# Shaping a minibinder against a MarR family regulator

A lone cysteine sits among phenylalanines, aliphatic side chains and charged residues in a largely helical site on the target, a DNA-binding MarR family transcriptional regulator from Eubacteriales.

Target sequence: MEMRENMPGILFQSVERARKQAIQTELSRRGLGTLGQPMILFLLKDKGREGRIAAQKELSDAMHVSPATVAVSLKSLEREGYVEKLADETDQRRKAVRLTPKGEAAIQRCVQVFEAVDQSMFEGFRPEETRQACGYLMRMLHNLRGDLPPERMNCQC

Starting binder, 63 residues: MSSDDQAEMGLRAAQRLAEDTGGRIPERKLLAGVSLLLYMFEENGAAAESVDDFYDKLRRFLS

Here is the predicted structure of the unmutated complex.
Amino acid sequence: MEMRENMPGILFQSVERARKQAIQTELSRRGLGTLGQPMILFLLKDKGREGRIAAQKELSDAMHVSPATVAVSLKSLEREGYVEKLADETDQRRKAVRLTPKGEAAIQRCVQVFEAVDQSMFEGFRPEETRQACGYLMRMLHNLRGDLPPERMNCQC
Amino acid sequence: MSSDDQAEMGLRAAQRLAEDTGGRIPERKLLAGVSLLLYMFEENGAAAESVDDFYDKLRRFLS
């Protein structure tokens, strides 16, 4: 009985873990479980209006990882059809890639997964209960960091 | 970066995008987009440089 009243840290950790697991489960159900390095898709989407994107070096610099790590991830994303090599490159060290239509759709489907999981997590909450829960979370962040805005500034969420 | 928390930037970016699109994007979709971007930033040690930067990323992700 009293142990349950004094376990808010365990409950917080459990909810965060359950949310992460729900996101990963739903990604897999939608055929998105093989994205591996979704930051690559994000970077390609961010720059995609230019009609091409960065050599592997530009991606590795932006992600702060080795070129070898980027190369492995790109090979996987290409195999699954999320990215494609640009055929006009003549230097293998400077190969460029771009997002395919499937890669574009994968980003939108990731957004839908986050939307669905959060909706499920708050199923049955009244709007004032959601606002109150947000207020409590903001107060906890303020106590731990001391640099977040007062909860009053976000009470309309 | 304590004064420019990424979650705060994301919420301000979402508010601005909602206004700029006349409410055509549902609030839950805006917030899901912010949440996805925050998740990806954390997983890769990345960050938006400003609210404008976050706004541009959010707009492109939801377009």

All structures and binding outcomes here are computed predictions, with nothing measured experimentally. Each mutant is made from the template, the best design so far.

## 1. Tyr39Trp

What does Tyr39Trp do in binder helix 2?

Prediction: The modelled interface improves greatly. Tyrosine rests against target Phe114, whereas tryptophan also reaches Ile23 and Leu35, suggesting that its broader ring covers more hydrophobic surface. This mutant becomes the template.

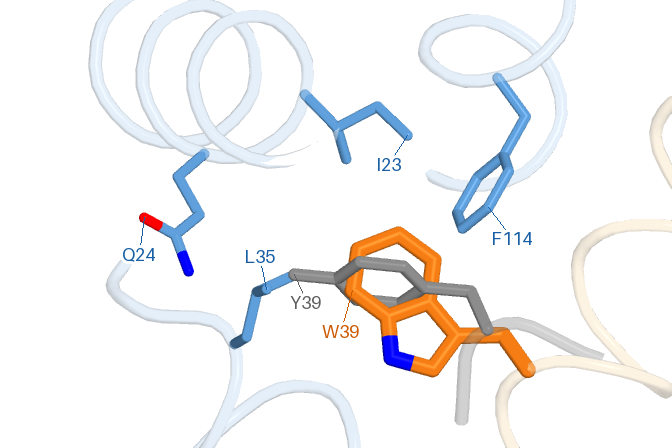
Tyr39Trp, with the old side chain gray, the new one orange, and target Ile23, Gln24, Leu35 and Phe114 blue. Only one of the repeated predictions is pictured each time, with dashes for its possible hydrogen bonds; the text follows the consensus of the predictions, so the two can differ.

## 2. Gly33Pro/Phe61Met/Leu62Asn

How does Gly33Pro/Phe61Met/Leu62Asn fare across helices 2 and 3?

Prediction: It is expected to be severely damaging, and no reliable pose emerges. Proline may distort helix 2, while the other substitutions replace a ring against target Phe42 and Ile107 and a leucine against Val111.

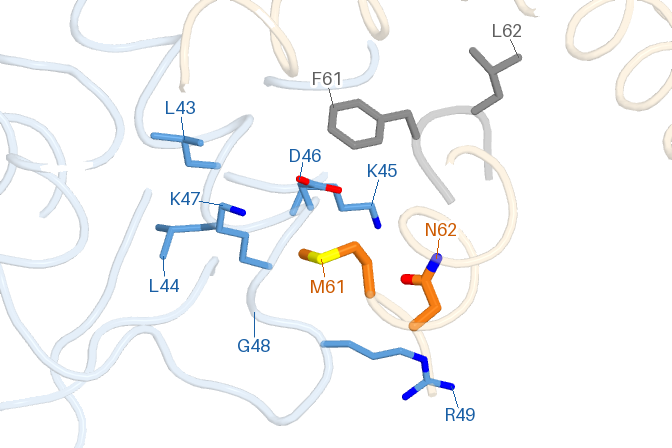
Phe61Met/Leu62Asn overlaid on the template's pose, near target Lys45, Asp46 and Arg49.

## 3. Lys29Arg/Leu36Phe/Lys57Arg/Phe61Val

What follows from Lys29Arg/Leu36Phe/Lys57Arg/Phe61Val in the same helices?

Prediction: The set is predicted to boost binding and is carried forward. Binder Arg29 gains a hydrogen bond to target Gln108, and Arg57 keeps the salt bridge to target Asp46. Phe36 puts a ring where leucine met target Phe42, Cys110, Val111 and Phe114, perhaps filling that pocket better, while binder Val61 covers less than its predecessor. No substitution can be credited alone.

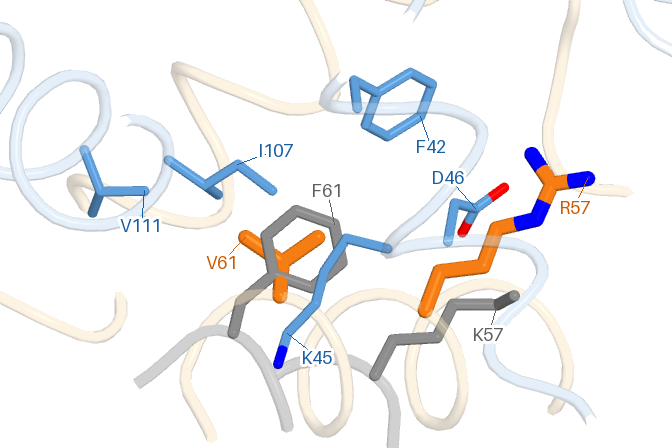
Lys57Arg/Phe61Val beside target Phe42, Lys45, Asp46 and Ile107.

## 4. Asp4Lys/Gly33Leu/Phe36Trp/Ser63Trp

How does the interface respond to Asp4Lys/Gly33Leu/Phe36Trp/Ser63Trp?

Prediction: The modelled interface deteriorates sharply. Leu33 presses on target Val111 and Trp36 additionally reaches target Ile107, but binder Arg57 loses its salt bridge to Asp46. The added bulk may prevent proper seating.

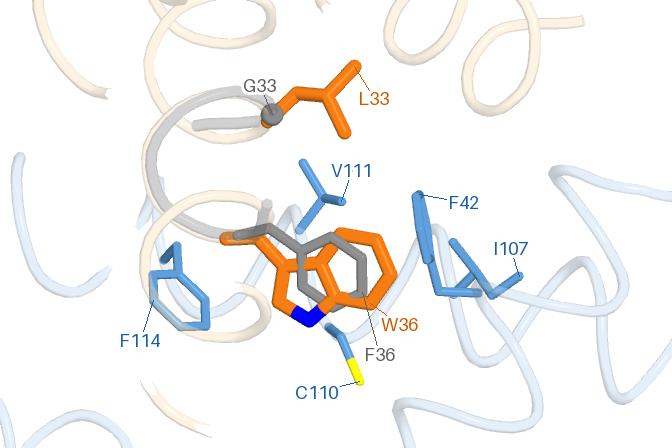
Gly33Leu/Phe36Trp with target Phe42, Ile107, Val111 and Phe114.

## 5. Asp4Ala/Asp5Glu/Glu8Phe

What does Asp4Ala/Asp5Glu/Glu8Phe do in helix 1?

Prediction: It is predicted to be advantageous and joins the template. Binder position 8 keeps target Leu148 and trades Pro149 for Met138, while Ala4 grazes target Leu141, Arg145 and Leu148. A more hydrophobic face plausibly outweighs placing Glu5 near the like charge of target Asp147.

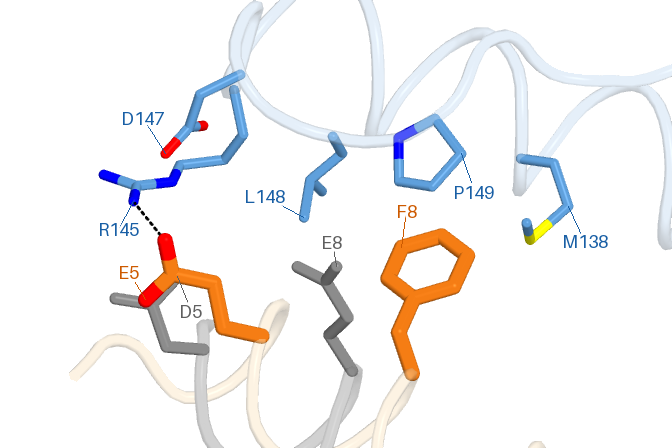
Asp5Glu/Glu8Phe near target Met138, Asp147 and Leu148.

## 6. Arg29Asn/Trp39Met/Glu43Tyr

What happens with Arg29Asn/Trp39Met/Glu43Tyr along helix 2?

Prediction: Modelled binding diminishes greatly. Asn29 lacks the hydrogen bond to target Gln108, and Met39 gives up target Ile23 and Gln24. Tyr43 adds contact with target Leu35, apparently too little compensation.

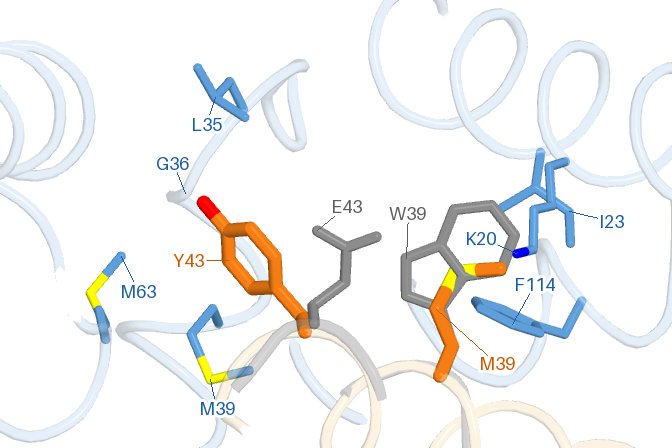
Trp39Met/Glu43Tyr among target Lys20, Ile23, Leu35, Met39 and Phe114.

## 7. Ala4Ile/Phe8Leu/Ser35Tyr/Ser63Glu

How does Ala4Ile/Phe8Leu/Ser35Tyr/Ser63Glu compare with the template?

Prediction: It is expected to be very damaging. Ile4 and Tyr35 add packing, but Leu8 loses target Met138, and the serines' hydrogen bonds to target Arg19 and Gln108 disappear. Extra bulk seems a poor exchange for these interactions.

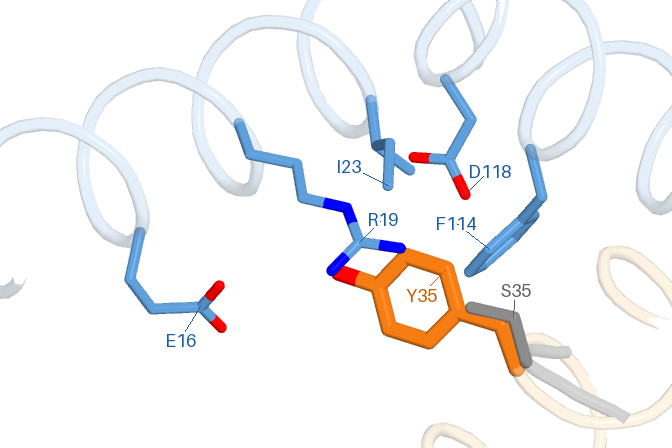
Ser35Tyr beside target Arg19, Ile23 and Phe114.

## 8. Arg29Val/Ala32Val/Ser63Thr

What is the effect of Arg29Val/Ala32Val/Ser63Thr?

Prediction: The modelled interface deteriorates markedly. The binder shifts, its hydrogen bonds to target Gln108 vanish, and its Phe36 leaves target Phe42. Val32 still meets target Phe114 and Glu115, but its branched side chain may push the helix aside.

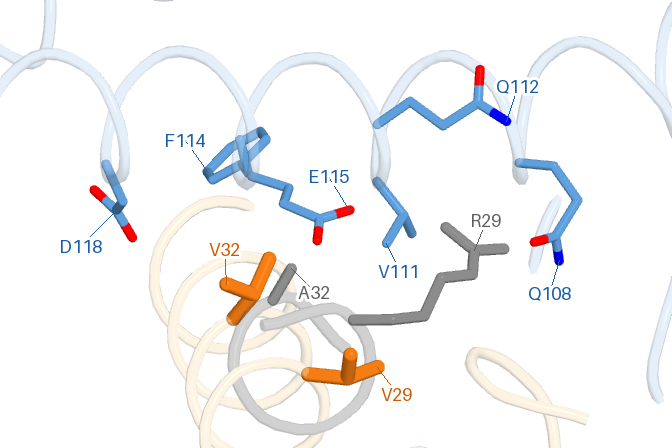
Arg29Val/Ala32Val facing target Gln108, Phe114 and Glu115.

## 9. Glu5Leu/Arg29Lys/Asn44Arg/Arg60Tyr

Where does Glu5Leu/Arg29Lys/Asn44Arg/Arg60Tyr lead?

Prediction: It is predicted to diminish binding. Binder positions 29 and 44 lose hydrogen bonds to target Gln108 and His64, and position 60 loses its salt bridge to Asp46. New contacts with target Pro149 and Gly48 apparently fall short of replacing them.

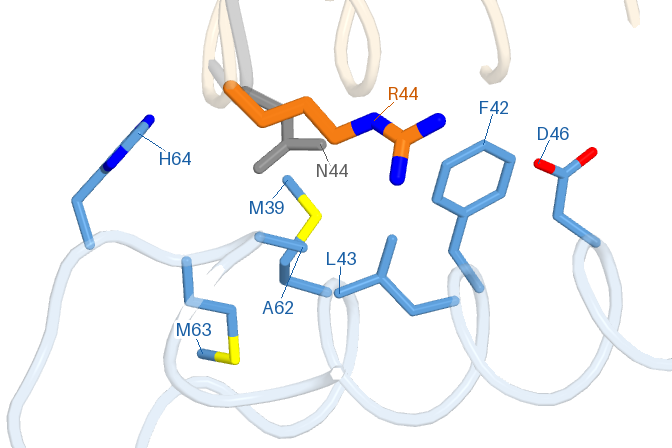
Asn44Arg near target Met39, Ala62 and His64.

## 10. Phe36Asp

What does Phe36Asp do in the middle of helix 2?

Prediction: It is expected to be severely damaging, leaving no dependable placement. The ring lay among target Phe42, Cys110, Val111 and Phe114, where a carboxylate would probably shed water without finding a charged partner.

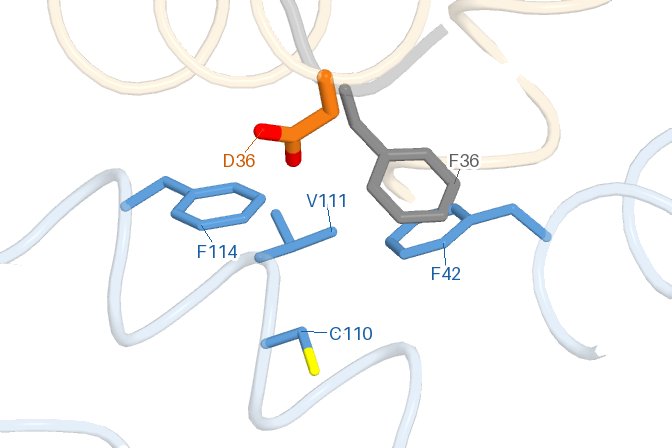
Phe36Asp with target Phe42, Cys110, Val111 and Phe114.

## 11. Ser35Asp

How does the neighbouring substitution Ser35Asp fare?

Prediction: The modelled interface deteriorates. The hydrogen bond to target Arg19 becomes a salt bridge, but the new carboxylate also lies close to target Asp118. Repulsion there may outweigh the attraction.

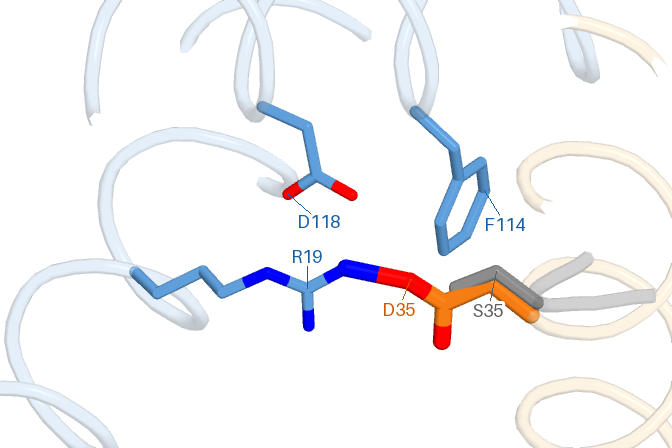
Ser35Asp beside target Arg19, Phe114 and Asp118.

## 12. Arg28Tyr/Arg57Glu/Ser63Phe

What comes of Arg28Tyr/Arg57Glu/Ser63Phe?

Prediction: Computed binding diminishes steeply. Glu57 turns a salt bridge with target Asp46 into a meeting of like charges, a likely contributor. Tyr28 keeps target Glu115 but loses Gln119, and hydrogen bonding to target Gln108 also goes.

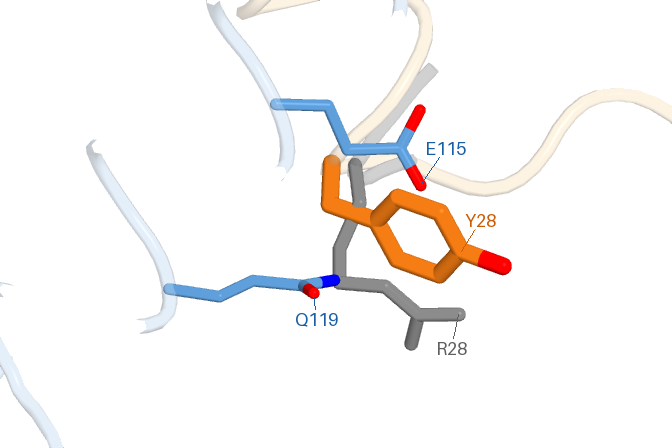
Arg28Tyr next to target Glu115 and Gln119.

## 13. Phe36Arg

What happens when Phe36Arg brings a positive charge to helix 2?

Prediction: The change is predicted to be highly damaging, and the complex cannot be modelled with confidence. Together with Phe36Asp, this suggests that the pocket lined by target Phe42 and Phe114 disfavors either charge.

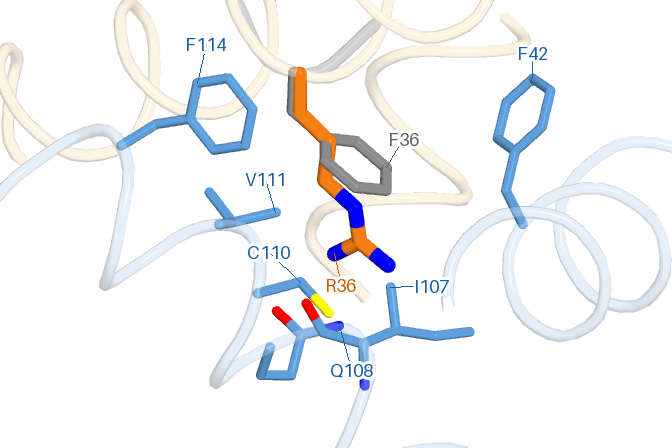
Phe36Arg superimposed on the template's pose, among target Phe42, Cys110, Val111 and Phe114.

## 14. Ser35Met/Phe36Lys/Met40Val/Glu43Phe

How does helix 2 take Ser35Met/Phe36Lys/Met40Val/Glu43Phe?

Prediction: Expected binding diminishes drastically, with no trustworthy pose. Lysine in the hydrophobic pocket is a likely cause, though the binder side chains that met target Arg19, Pro38 and Met39 change too.

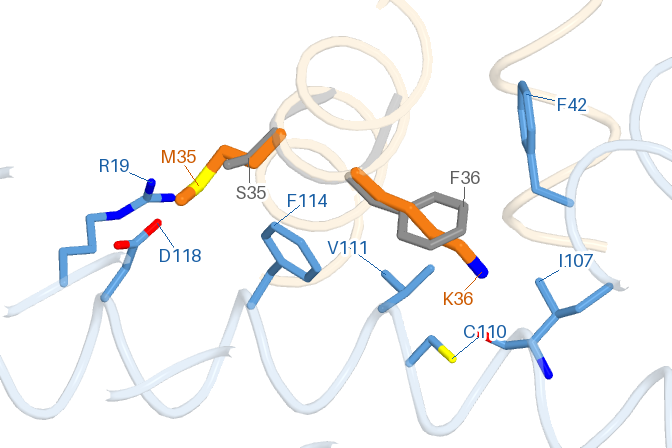
Ser35Met/Phe36Lys overlaid on the template's pose, near target Arg19, Phe42 and Phe114.

## 15. Phe8Glu/Arg29Lys/Phe36Leu/Arg57Lys

What if Phe8Glu/Arg29Lys/Phe36Leu/Arg57Lys restores these starting residues?

Prediction: The modelled interface deteriorates. Glu8 lets go of target Met138 and Leu148, Lys29 lacks the bond to target Gln108, and Leu36 misses target Phe42. Lys57 still pairs with target Asp46, so the cost probably lies mainly elsewhere.

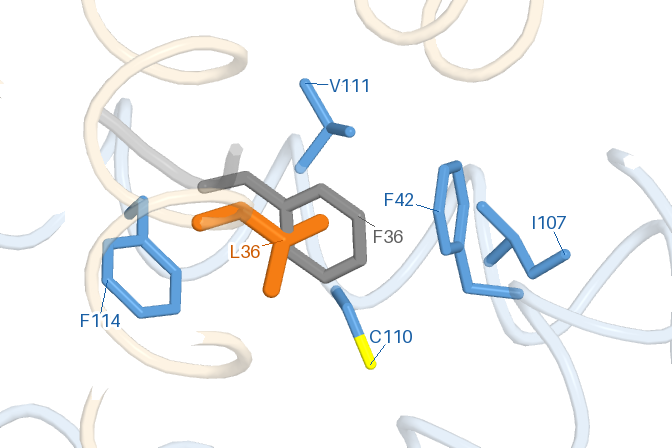
Phe36Leu with target Phe42, Cys110, Val111 and Phe114.

## 16. Arg29Lys/Ala32Arg/Trp39Tyr/Met40Phe

What results from Arg29Lys/Ala32Arg/Trp39Tyr/Met40Phe in helix 2?

Prediction: The combination is expected to be severely damaging, and the binder's placement becomes uncertain. Arg32 may crowd target Phe114 and Glu115, and the tryptophan that reached target Ile23 is gone, but the effects cannot be separated.

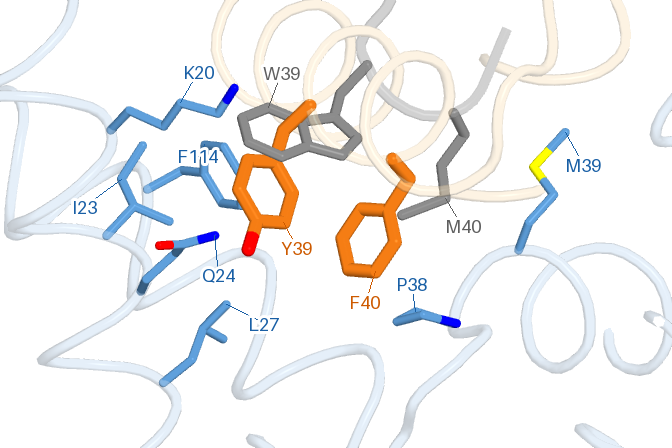
Trp39Tyr/Met40Phe laid onto the template's pose, near target Ile23, Pro38, Met39 and Phe114.

## 17. Ala4Ser/Trp39Gln/Arg57Pro

How does Ala4Ser/Trp39Gln/Arg57Pro, with one substitution per helix, perform?

Prediction: It is predicted to diminish binding. Gln39 retains target Phe114 but loses Lys20, Ile23 and Gln24. Pro57 touches target Asp46 without a salt bridge and may strain helix 3, while Ser4 settles against target Arg145.

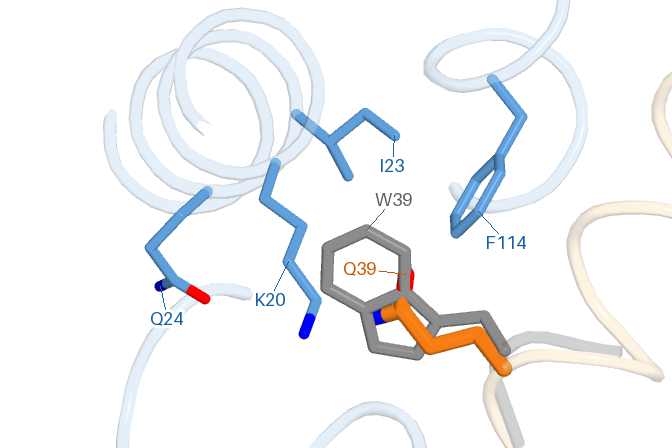
Trp39Gln beside target Lys20, Ile23, Gln24 and Phe114.

## 18. Met40Phe

What does Met40Phe do by itself?

Prediction: The modelled interface deteriorates greatly. The ring keeps target Met39 and Phe42 but trades Pro38 for Leu43. Binder Trp39 and Phe41 lose target Gln24 and Phe42 respectively, suggesting that a rigid ring fits less well than flexible methionine.

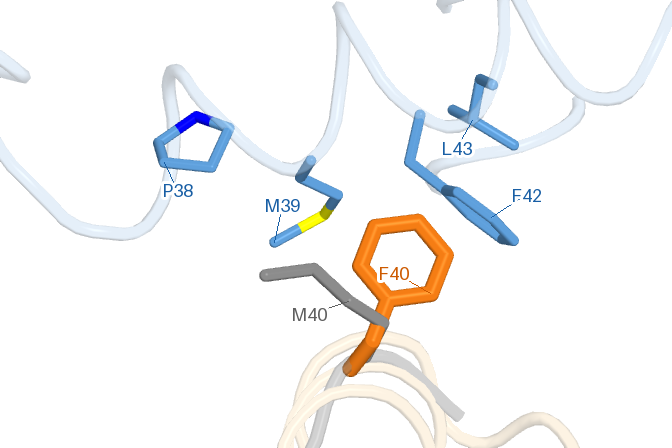
Met40Phe among target Pro38, Met39, Phe42 and Leu43.

## 19. Ala32Met

What is the outcome of Ala32Met in helix 2?

Prediction: It is expected to be very damaging, with no convincing pose. Alanine sits against target Phe114 and Glu115, apparently with little spare room, which also fits the mutants carrying valine or arginine here.

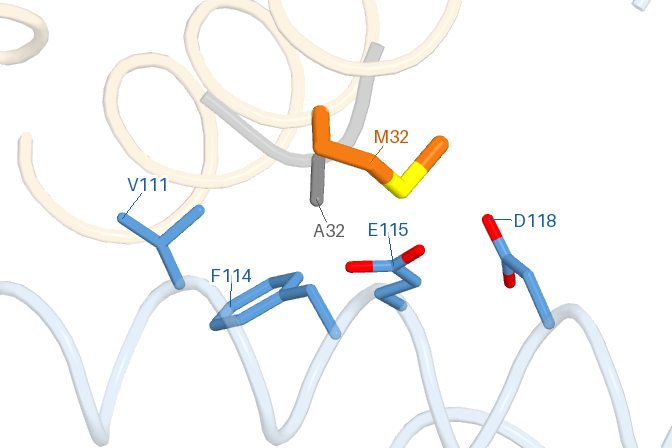
Ala32Met facing target Val111, Phe114, Glu115 and Asp118.

## The resulting design and what the target wants

The best design is mutant 5, whose modelled interface is confident and greatly improved over the start. It carries Asp4Ala/Asp5Glu/Glu8Phe/Lys29Arg/Leu36Phe/Tyr39Trp/Lys57Arg/Phe61Val.

Final sequence: MSSAEQAFMGLRAAQRLAEDTGGRIPERRLLAGVSFLLWMFEENGAAAESVDDFYDRLRRVLS

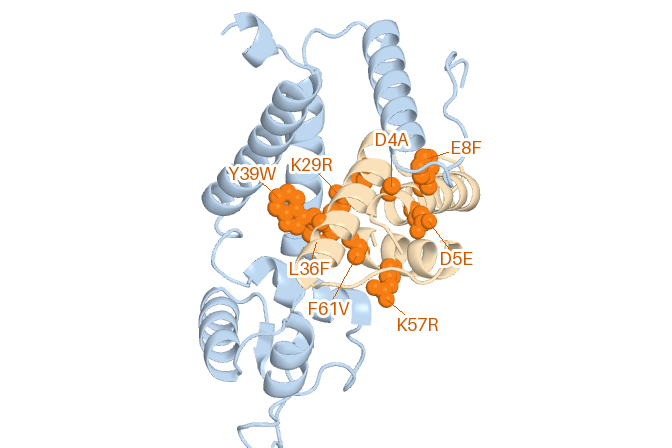
The final complex, with the target pale blue, the binder pale orange and side chains that differ from the start as orange spheres.

The predictions favor a closely fitted hydrophobic face on binder helix 2: phenylalanine at 36 between target Phe42 and Phe114, tryptophan at 39 reaching target Ile23, flexible methionine at 40 and small alanine at 32. Neutral serine at 35 suits target Arg19 better than aspartate does.

On the less direct evidence of combined substitutions, they also favor phenylalanine at 8 against target Met138 and Leu148, arginine at 29 bonding to target Gln108, and positive side chains at 57 and 60 for target Asp46.

They disfavor charge at binder position 36, bulk at 32, phenylalanine at 40, and acidic side chains beside target Asp46 or Asp118.